The binder, an antibody Fv, covers a surface of strand, loop and helix on a BrnT family toxin from Treponema, where acidic side chains lie among aromatic and aliphatic ones. All interfaces here are modelled, and their effects on binding are predicted rather than measured.

Target: MGKTVIHGNFEWDSDKAETNKKKHGIAFEEILPMFYSPLFWEQLDTAHSTAEETRYWGIARINGFVVVVCNYMEKKRIRIISARISTKEEERRYEEWCKQFYR

Starting Fv: VH: DVQLKQSGPGLVQPSQSLSITCTVSGFSLTENNIHWVRQSPGKGLEWLGVILTYGILAYNAAFISRLTISKDNSKSQVFFKMNSLQANDTGIYYCGREGRNFQIEYWGQGTSVTVSS VL: DIQMTQTTSSLSASLGDRVTISCRASQDIDVNLNWYQQKPDGTVKLLIYYAYLLQSGVPSRFSGSGSGTDYSLTISNLEQEDIATYFCQQTYEVNSTFGGGTKLEIK

In silico complex, binder last:
Amino acid sequence: MGKTVIHGNFEWDSDKAETNKKKHGIAFEEILPMFYSPLFWEQLDTAHSTAEETRYWGIARINGFVVVVCNYMEKKRIRIISARISTKEEERRYEEWCKQFYR
Amino acid sequence: DVQLKQSGPGLVQPSQSLSITCTVSGFSLTENNIHWVRQSPGKGLEWLGVILTYGILAYNAAFISRLTISKDNSKSQVFFKMNSLQANDTGIYYCGREGRNFQIEYWGQGTSVTVSS
Amino acid sequence: DIQMTQTTSSLSASLGDRVTISCRASQDIDVNLNWYQQKPDGTVKLLIYYAYLLQSGVPSRFSGSGSGTDYSLTISNLEQEDIATYFCQQTYEVNSTFGGGTKLEIK
């Protein structure tokens, strides 16, 4: 368990961030814009939530091209646990969800 | 203190338009989404639509041809307009601030609408 | 559309009772289920979101459970102010839908 990195309204464990970058090719700094997307899609992470600690999955498109799936908690700050590029199925579901909105 | 205050009760003639203004306080429309829901004797609670930040919209397909939702962020006002009202549109219309995952965390007091026959 | 069914439209119980209100979805909604309380004067408030998470300021005698298609709201130690109609709502889709409501009365 590393140290907590503070980055504005966000935080993460430094060891988790390094592991995530090695495993998924994503630095947590790169995906922070997803949380400000008006089309950010949140779901409860029932598998990892506890009475003490609620976890969520977030899905959004960043940079116009890449759909990212992020696991996080919300405390004082948003604590990022993991982030990866979506599977093709996850991207398809996200696009179907987005098609329900109009400009 | 979060509040959504709706315009008063409406009496509407058949085939006329309904307009409701939802004035919000305690939060910003640039950071929060506003939903519209109605409650009628025949159909209970029905979701009508939502206006997101930056003005992105979604409407219930059954209402999309006659419903317009808009807002003025600087006045903290959300506007609801529905055309071509009929008797079965009689009911109570609510605006509400979205919480997590599209639930309606805070509700306005409701606007009672009667479409006279 | 996802249809939400509350088969019990009216329920009578005594003060201090434990009551359970059921809600069924026409498909798996993966805990995207909320519960609302509508008082007789028409005021509505959120009680439960994500099937079992308690909204801030709601008494702990309210609880939610369920998964898949079947969900429940439980009120323990029923109090006079709990006279209301209770609605479930799915938000699995953007076009959310509500159950028909369960009116709770105190004997």
């Amino acid at each position: 368990m590393g140290k907590t990195v503070i980055h504005g309204n966000f935080e993460w464990d430094s060891d988790k961030a390094e592991t995530n970058k090695k495993k998924h090719g994503i630095a947590f700094e790169e995906i922070l814009p997803m949380f400000y997307s008006p089309l950010f899609w949140e779901q409860l992470d029932t598998a990892h939530s506890t009475a003490e600690e609620t976890r969520y999955w977030g899905i959004a498109r960043i940079n116009g091209f890449v759909v990212v799936v992020c696991n996080y908690m919300e405390k004082k700050r948003i604590r990022i646990i993991s982030a990866r590029i979506s599977t093709k199925e996850e991207e398809r579901r996200y696009e179907e969800w987005c098609k329900q909105f109009y400009r | 203190d979060v509040q959504l205050k709706q315009s008063g009760p409406g009496l509407v003639q058949p085939s006329q338009s309904l307009s409701i203004t939802c004035t919000v306080s305690g939060f910003s429309l640039t950071e929060n989404n506003i939903h519209w829901v109605r409650q009628s004797p025949g159909k209970g609670l029905e979701w009508l639509g939502v206006i997101l930040t930056y003005g992105i919209l979604a409407y219930n397909a059954a209402f999309i041809s006659r419903l317009t939702i808009s807002k003025d962020n600087s006045k903290s006002q959300v506007f609801f307009k529905m055309n071509s009202l009929q008797a079965n549109d009689t009911g109570i219309y609510y605006c509400g601030r979205e919480g997590r995952n599209f639930q309606i965390e805070y509700w306005g007091q409701g606007t009672s609408v009667t479409v006279s026959s | 559309d996802i249809q939400m069914t509350q088969t019990t439209s009216s329920l009578s119980a005594s003060l201090g009772d434990r009551v359970t209100i059921s809600c069924r979805a026409s498909q798996d909604i993966d805990v995207n289920l909320n519960w609302y309380q509508q008082k007789p004067d028409g005021t509505v408030k959120l009680l439960i979101y994500y099937a079992y998470l308690l909204q801030s300021g709601v008494p702990s005698r309210f609880s939610g459970s369920g998964s898949g298609t079947d969900y429940s709201l439980t009120i323990s130690n029923l109090e006079q102010e709990d006279i209301a109609t209770y609605f479930c709502q799915q938000t699995y889709e953007v076009n959310s839908t509500f159950g028909g409501g369960t009116k709770l009365e105190i004997k």

Numbering is sequential along each chain. Binder residues are labelled heavy or light. Each variant is compared with the template, the best design so far, which is initially the starting Fv.

## Variant 1

Light Y50->I gives a large predicted loss. In CDR-L2, the tyrosine hydrogen-bonds to target E42 and lies against target Q43, L44 and Y56. Isoleucine has neither ring nor hydroxyl, which may explain why no reliable binding mode emerges.

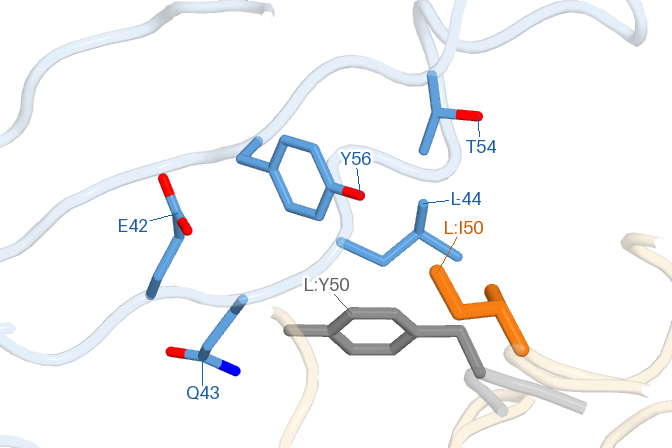
Light Y50->I by target E42, Q43, L44, T54 and Y56, with the old side chain gray, the new orange and the target blue. Only one of the repeated predictions is pictured each time, with dashes for its possible hydrogen bonds; the discussion ignores those that don't recur across predictions.

## Variant 2

With heavy L57->T and light Y50->W, predicted affinity is much lower. Tryptophan covers the same patch but loses the hydrogen bond to target E42. In CDR-H2, heavy 57 loses its backbone hydrogen bond to target Y102, and heavy I64 trades that residue for target R103. Either mutation could be responsible.

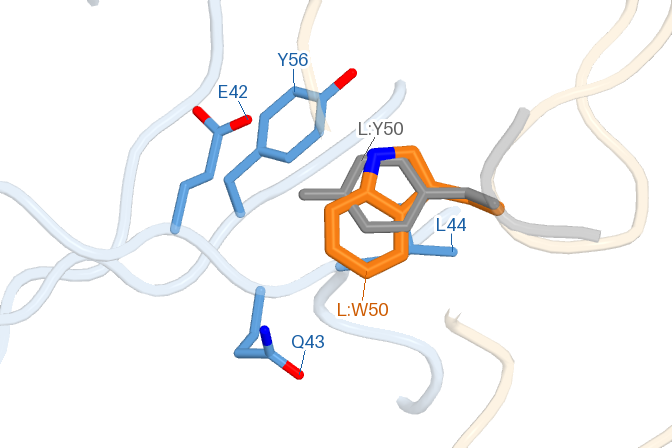
Light Y50->W beside target E42, Q43, L44 and Y56.

## Variant 3

Light Y92->F is computed to be unfavorable. This CDR-L3 tyrosine only grazes target R93, and phenylalanine makes no consistent contact. Despite some new contacts elsewhere, heavy R100 loses its salt bridge to target E74 and light V31 leaves target L44 and T46, suggesting an indirect role for the hydroxyl.

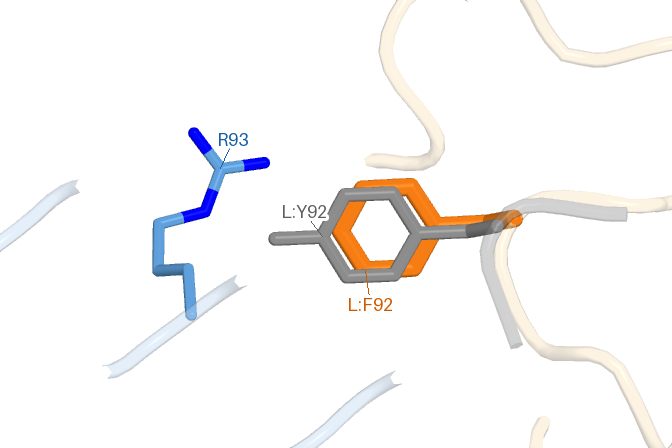
Light Y92->F near target R93.

## Variant 4

Heavy I56->Y with light V94->S is far inferior by the score. The isoleucine rests on target P38 and F101, while the CDR-L3 valine meets target W97, Q100 and F101. The variant cannot be placed reliably, perhaps because added bulk and a small polar group disturb this largely hydrophobic patch.

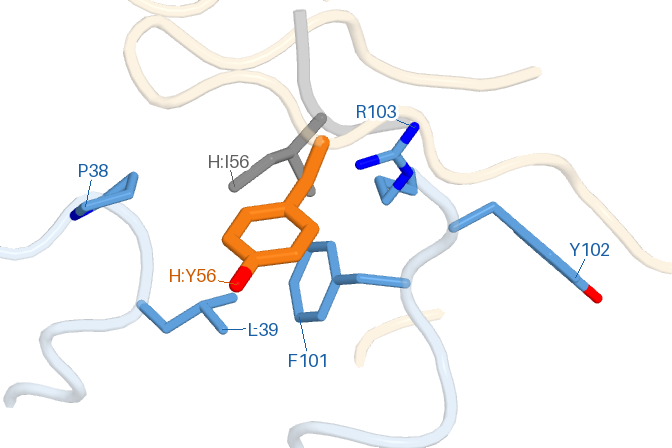
Heavy I56->Y, overlaid on the template pose, with target P38, L39, F101, Y102 and R103.

## Variant 5

Heavy Y54->G and light N95->Q leave predicted affinity about level, so the template stays. Glycine gives up most of the contact with target P38, and either amide at light 95 just brushes target Q100. The heavy 54 ring appears dispensable.

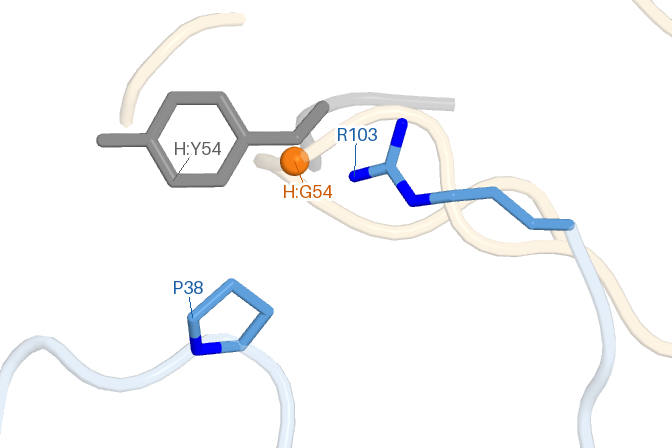
Heavy Y54->G near target P38 and R103.

## Variant 6

Heavy L57->I plus light Y52->W is predicted to diminish binding. Tryptophan touches target L44 as tyrosine did, gaining no new partner, while light V31 loses that contact. Heavy 57 also loses its backbone bond to target Y102, so the cause is ambiguous.

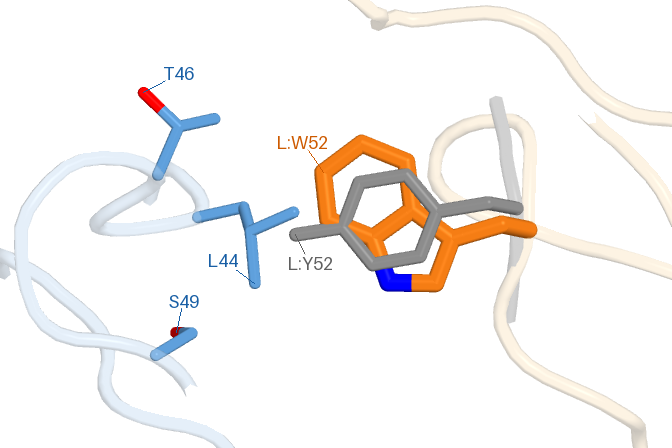
Light Y52->W with target L44, T46 and S49.

## Variant 7

Heavy G55->D gives a predicted gain and enters the template. Like glycine, aspartate only skims target Y102 and R103, but neighboring heavy I56 now reaches target L39. The carboxylate may complement the arginine's charge or settle CDR-H2, although no salt bridge appears.

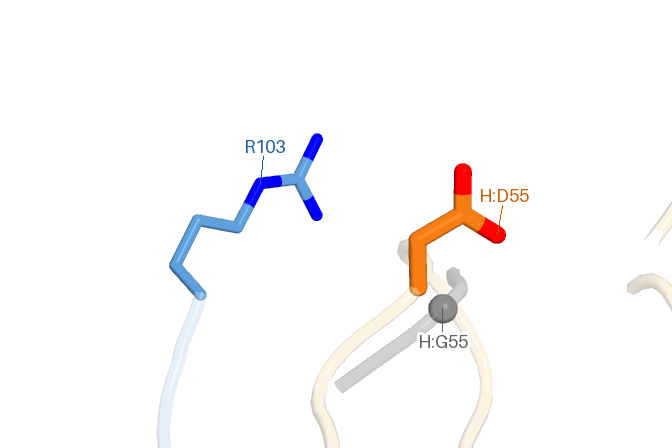
Heavy G55->D near target R103.

## Variant 8

Heavy L52->M with heavy L57->I is computed to be strongly unfavorable. Methionine still meets target F101, and the backbone bond from heavy 57 to target Y102 survives. The contacts do not explain this result.

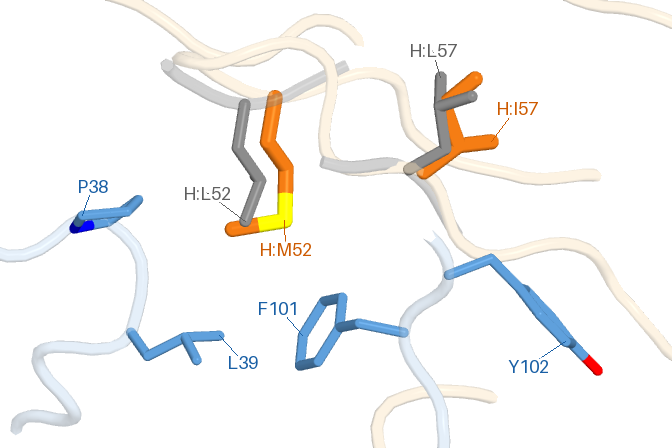
Heavy L52->M and L57->I with target P38, L39, F101 and Y102.

## Variant 9

Combining heavy Y54->A and heavy R100->S brings a large predicted loss and no dependable pose. The CDR-H3 arginine forms salt bridges with target E42 and E74 and leans on target Y56; serine lacks both charge and reach. Since glycine was tolerated at heavy 54 in variant 5, the arginine is the likelier cause.

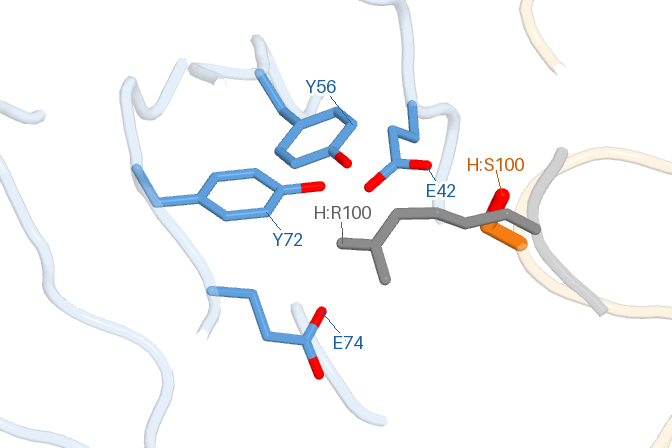
Heavy R100->S, overlaid on the template pose, with target E42, Y56, Y72 and E74.

## Variant 10

Heavy L57->S with light Y49->F is predicted to diminish binding sharply. Serine keeps the backbone bond to target Y102, and either framework ring at light 49 scarcely meets target Y56. Heavy I56 loses target L39, hinting that leucine supports the loop, though the mutations are not separated.

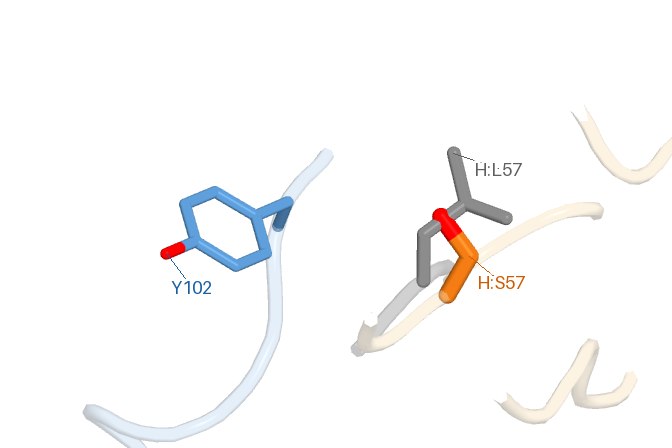
Heavy L57->S beside target Y102.

## Variant 11

For light V31->H with light Y50->S, predicted affinity is far lower. In CDR-L1, histidine makes firmer contact with target T46 than valine does. Serine, however, gives up the hydrogen bond to target E42 and nearly all the ring's packing, probably because its hydroxyl sits on too short a side chain.

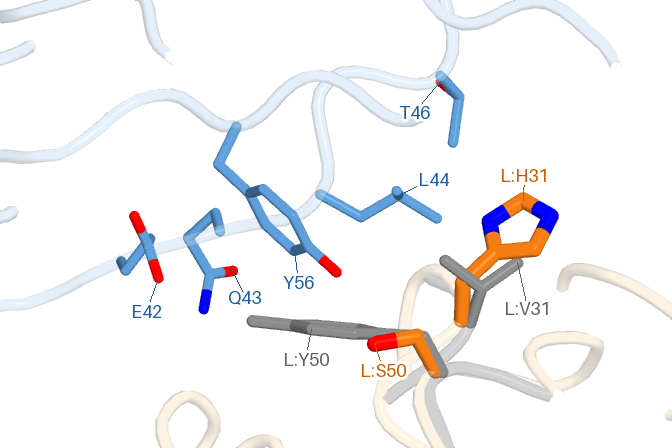
Light Y50->S and V31->H with target E42, Q43, L44, T46 and Y56.

## Variant 12

Heavy A58->W with heavy R100->H is far inferior by the score, and its placement is uncertain. Tryptophan may crowd the spot where alanine meets target F101. Histidine, shorter than arginine and mostly neutral, is a poor substitute beside target E42 and E74. Either could account for the loss.

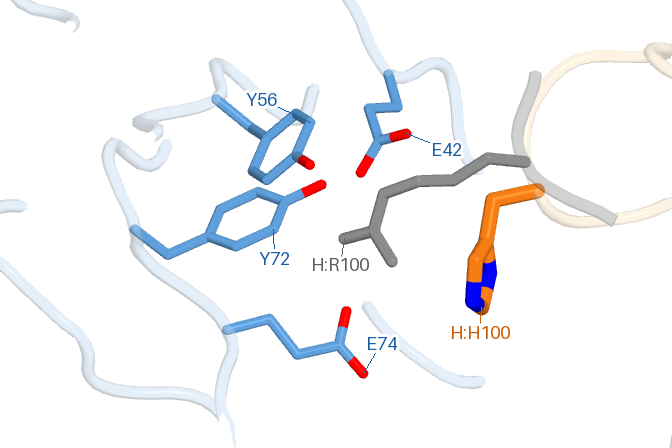
Heavy R100->H, overlaid on the template pose, with target E42, Y56, Y72 and E74.

## Variant 13

Heavy D55->V with heavy I56->Y yields a predicted loss. Tyrosine keeps the contacts with target P38, L39 and F101 and adds target R103, which also hydrogen-bonds to heavy Y54. Valine stays peripheral. Losing the aspartate's charge may outweigh the added contact, or the ring may fit less well.

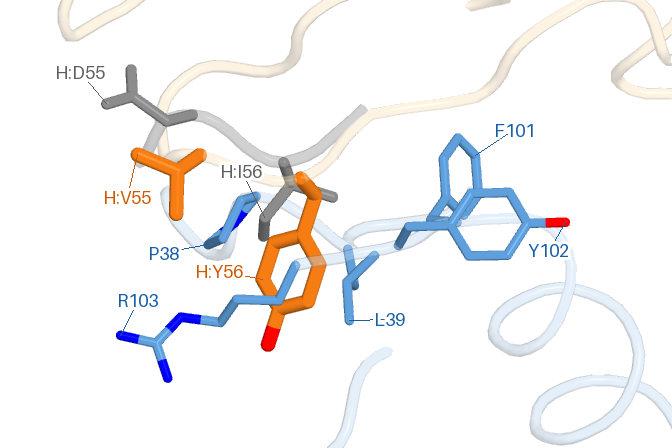
Heavy I56->Y and D55->V with target P38, L39, F101, Y102 and R103.

## Variant 14

Light L53->N is computed to be unfavorable. Packing against target T54 becomes a hydrogen bond, while heavy I56 loses target L39 and light V94 loses its backbone bond to target Q100. The new polar contact may not repay the cost of shedding water.

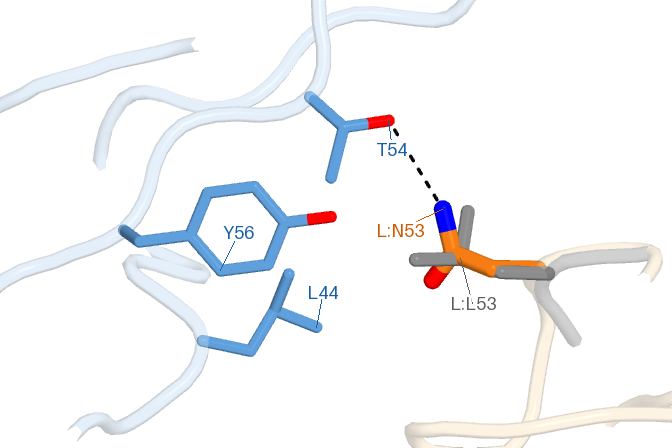
Light L53->N with target L44, T54 and Y56.

## Variant 15

Heavy Y54->R produces a large predicted loss. Tyrosine touches target P38 and, in this template, has a backbone hydrogen bond to target R103. Arginine meets target F40 instead, in a shifted pose that separates heavy F102 from target W97. Repulsion from target R103 is a plausible cause.

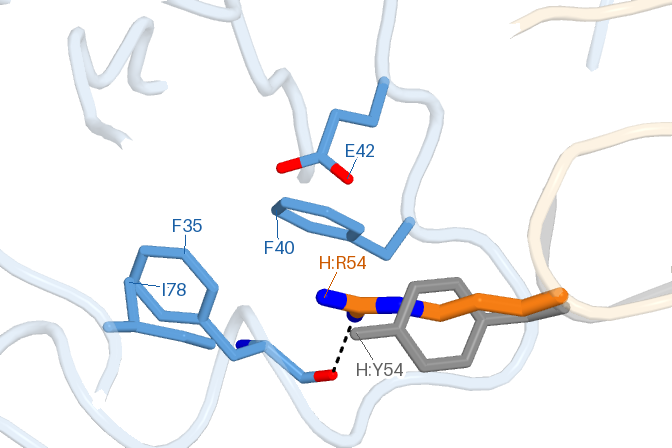
Heavy Y54->R, with the old binder overlaid on the new pose, near target F35, F40, E42 and I78.

## Variant 16

Heavy Y54->E with heavy F102->L is predicted to boost binding, and both join the template. Glutamate keeps the contact with target P38, though not the backbone bond to target R103, whose charge it may complement from a distance. In CDR-H3, leucine retains target W97 but gives up target F101. Neither mutation can be credited alone.

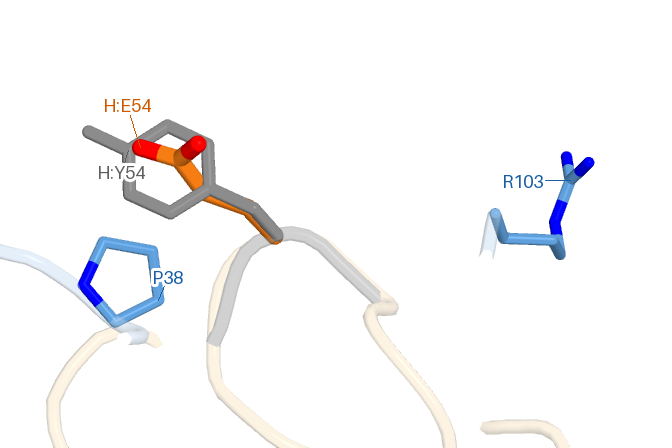
Heavy Y54->E near target P38 and R103.

## Variant 17

Heavy N101->Q with light E93->K is neutral by the score and is not kept. Asparagine hardly reaches target E42 and Q43, whereas the longer glutamine contacts target W41, E42 and W97 and hydrogen-bonds to the E42 backbone. Meanwhile, light Y50 loses its own bond to that backbone, and heavy R100 its packing against target E42. Light 93 only brushes target Q100 with either charge.

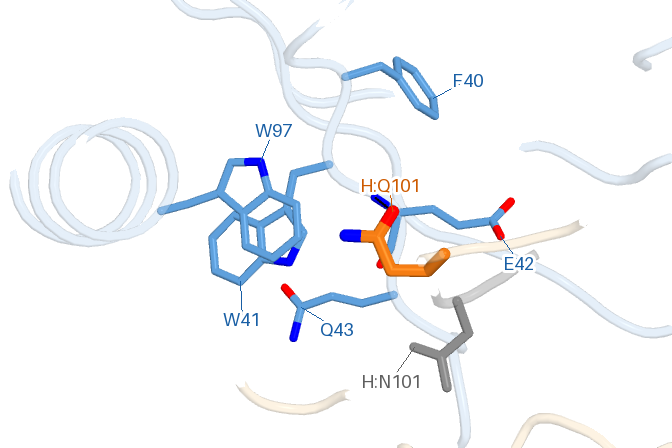
Heavy N101->Q with target F40, W41, E42, Q43 and W97.

## Variant 18

Heavy N101->Q alone leaves predicted affinity essentially unchanged, and the template stands. Glutamine makes the same new contacts, and heavy R100 again loses packing against target E42, so the two effects may cancel. The similar outcome suggests that light E93->K matters little.

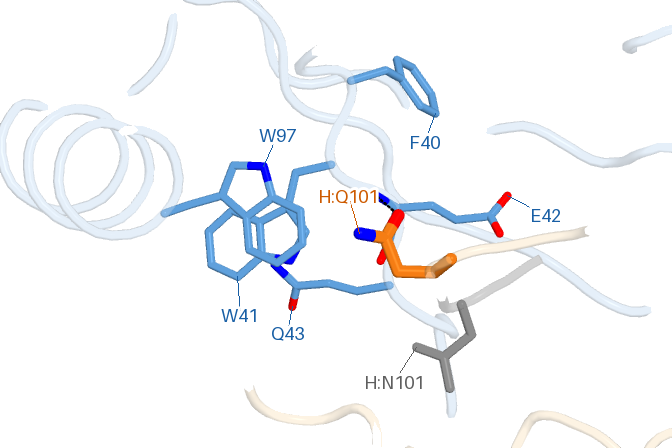
Heavy N101->Q as a single mutation, with target F40, W41, E42, Q43 and W97.

## The final template

Variant 16 is the best design overall, carrying heavy Y54->E, G55->D and F102->L. Its interface is confidently modelled, and its predicted affinity is much higher than that of the starting Fv.

Final Fv: VH: DVQLKQSGPGLVQPSQSLSITCTVSGFSLTENNIHWVRQSPGKGLEWLGVILTEDILAYNAAFISRLTISKDNSKSQVFFKMNSLQANDTGIYYCGREGRNLQIEYWGQGTSVTVSS VL: DIQMTQTTSSLSASLGDRVTISCRASQDIDVNLNWYQQKPDGTVKLLIYYAYLLQSGVPSRFSGSGSGTDYSLTISNLEQEDIATYFCQQTYEVNSTFGGGTKLEIK

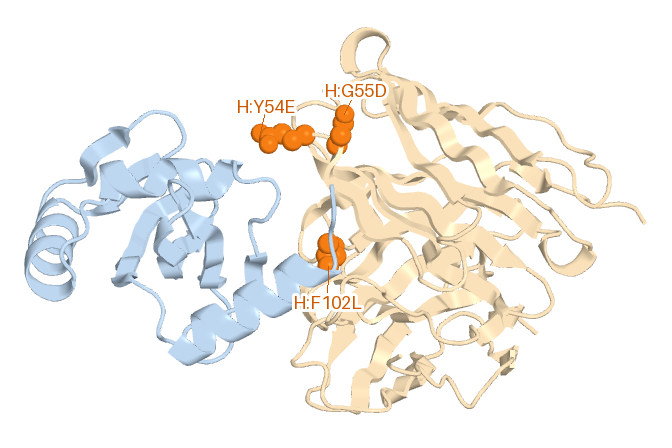
The final complex, with the target pale blue, the binder pale orange and the mutated side chains as orange spheres.

## What the target wants

Around target E42, the predictions favor a long cation at heavy 100, also reaching target E74, and tyrosine at light 50, supplying both a ring and a hydrogen bond. Leucine suits light 53 beside target T54, and light Y92 is better left with its hydroxyl.

Across target P38, L39, W97 and F101, they favor compact nonpolar side chains: heavy L52, I56, A58 and L102, and light V94. Heavy L57, whose backbone pairs with target Y102, also seems worth keeping. Most of this evidence comes from paired mutations, so individual preferences are tentative.

Near target R103, the predictions favor acidic residues, most clearly aspartate at heavy 55 and possibly glutamate at heavy 54. They disfavor arginine at heavy 54 and shorter side chains at heavy 100 or light 50, and they do not reward new contacts that come at the expense of existing ones.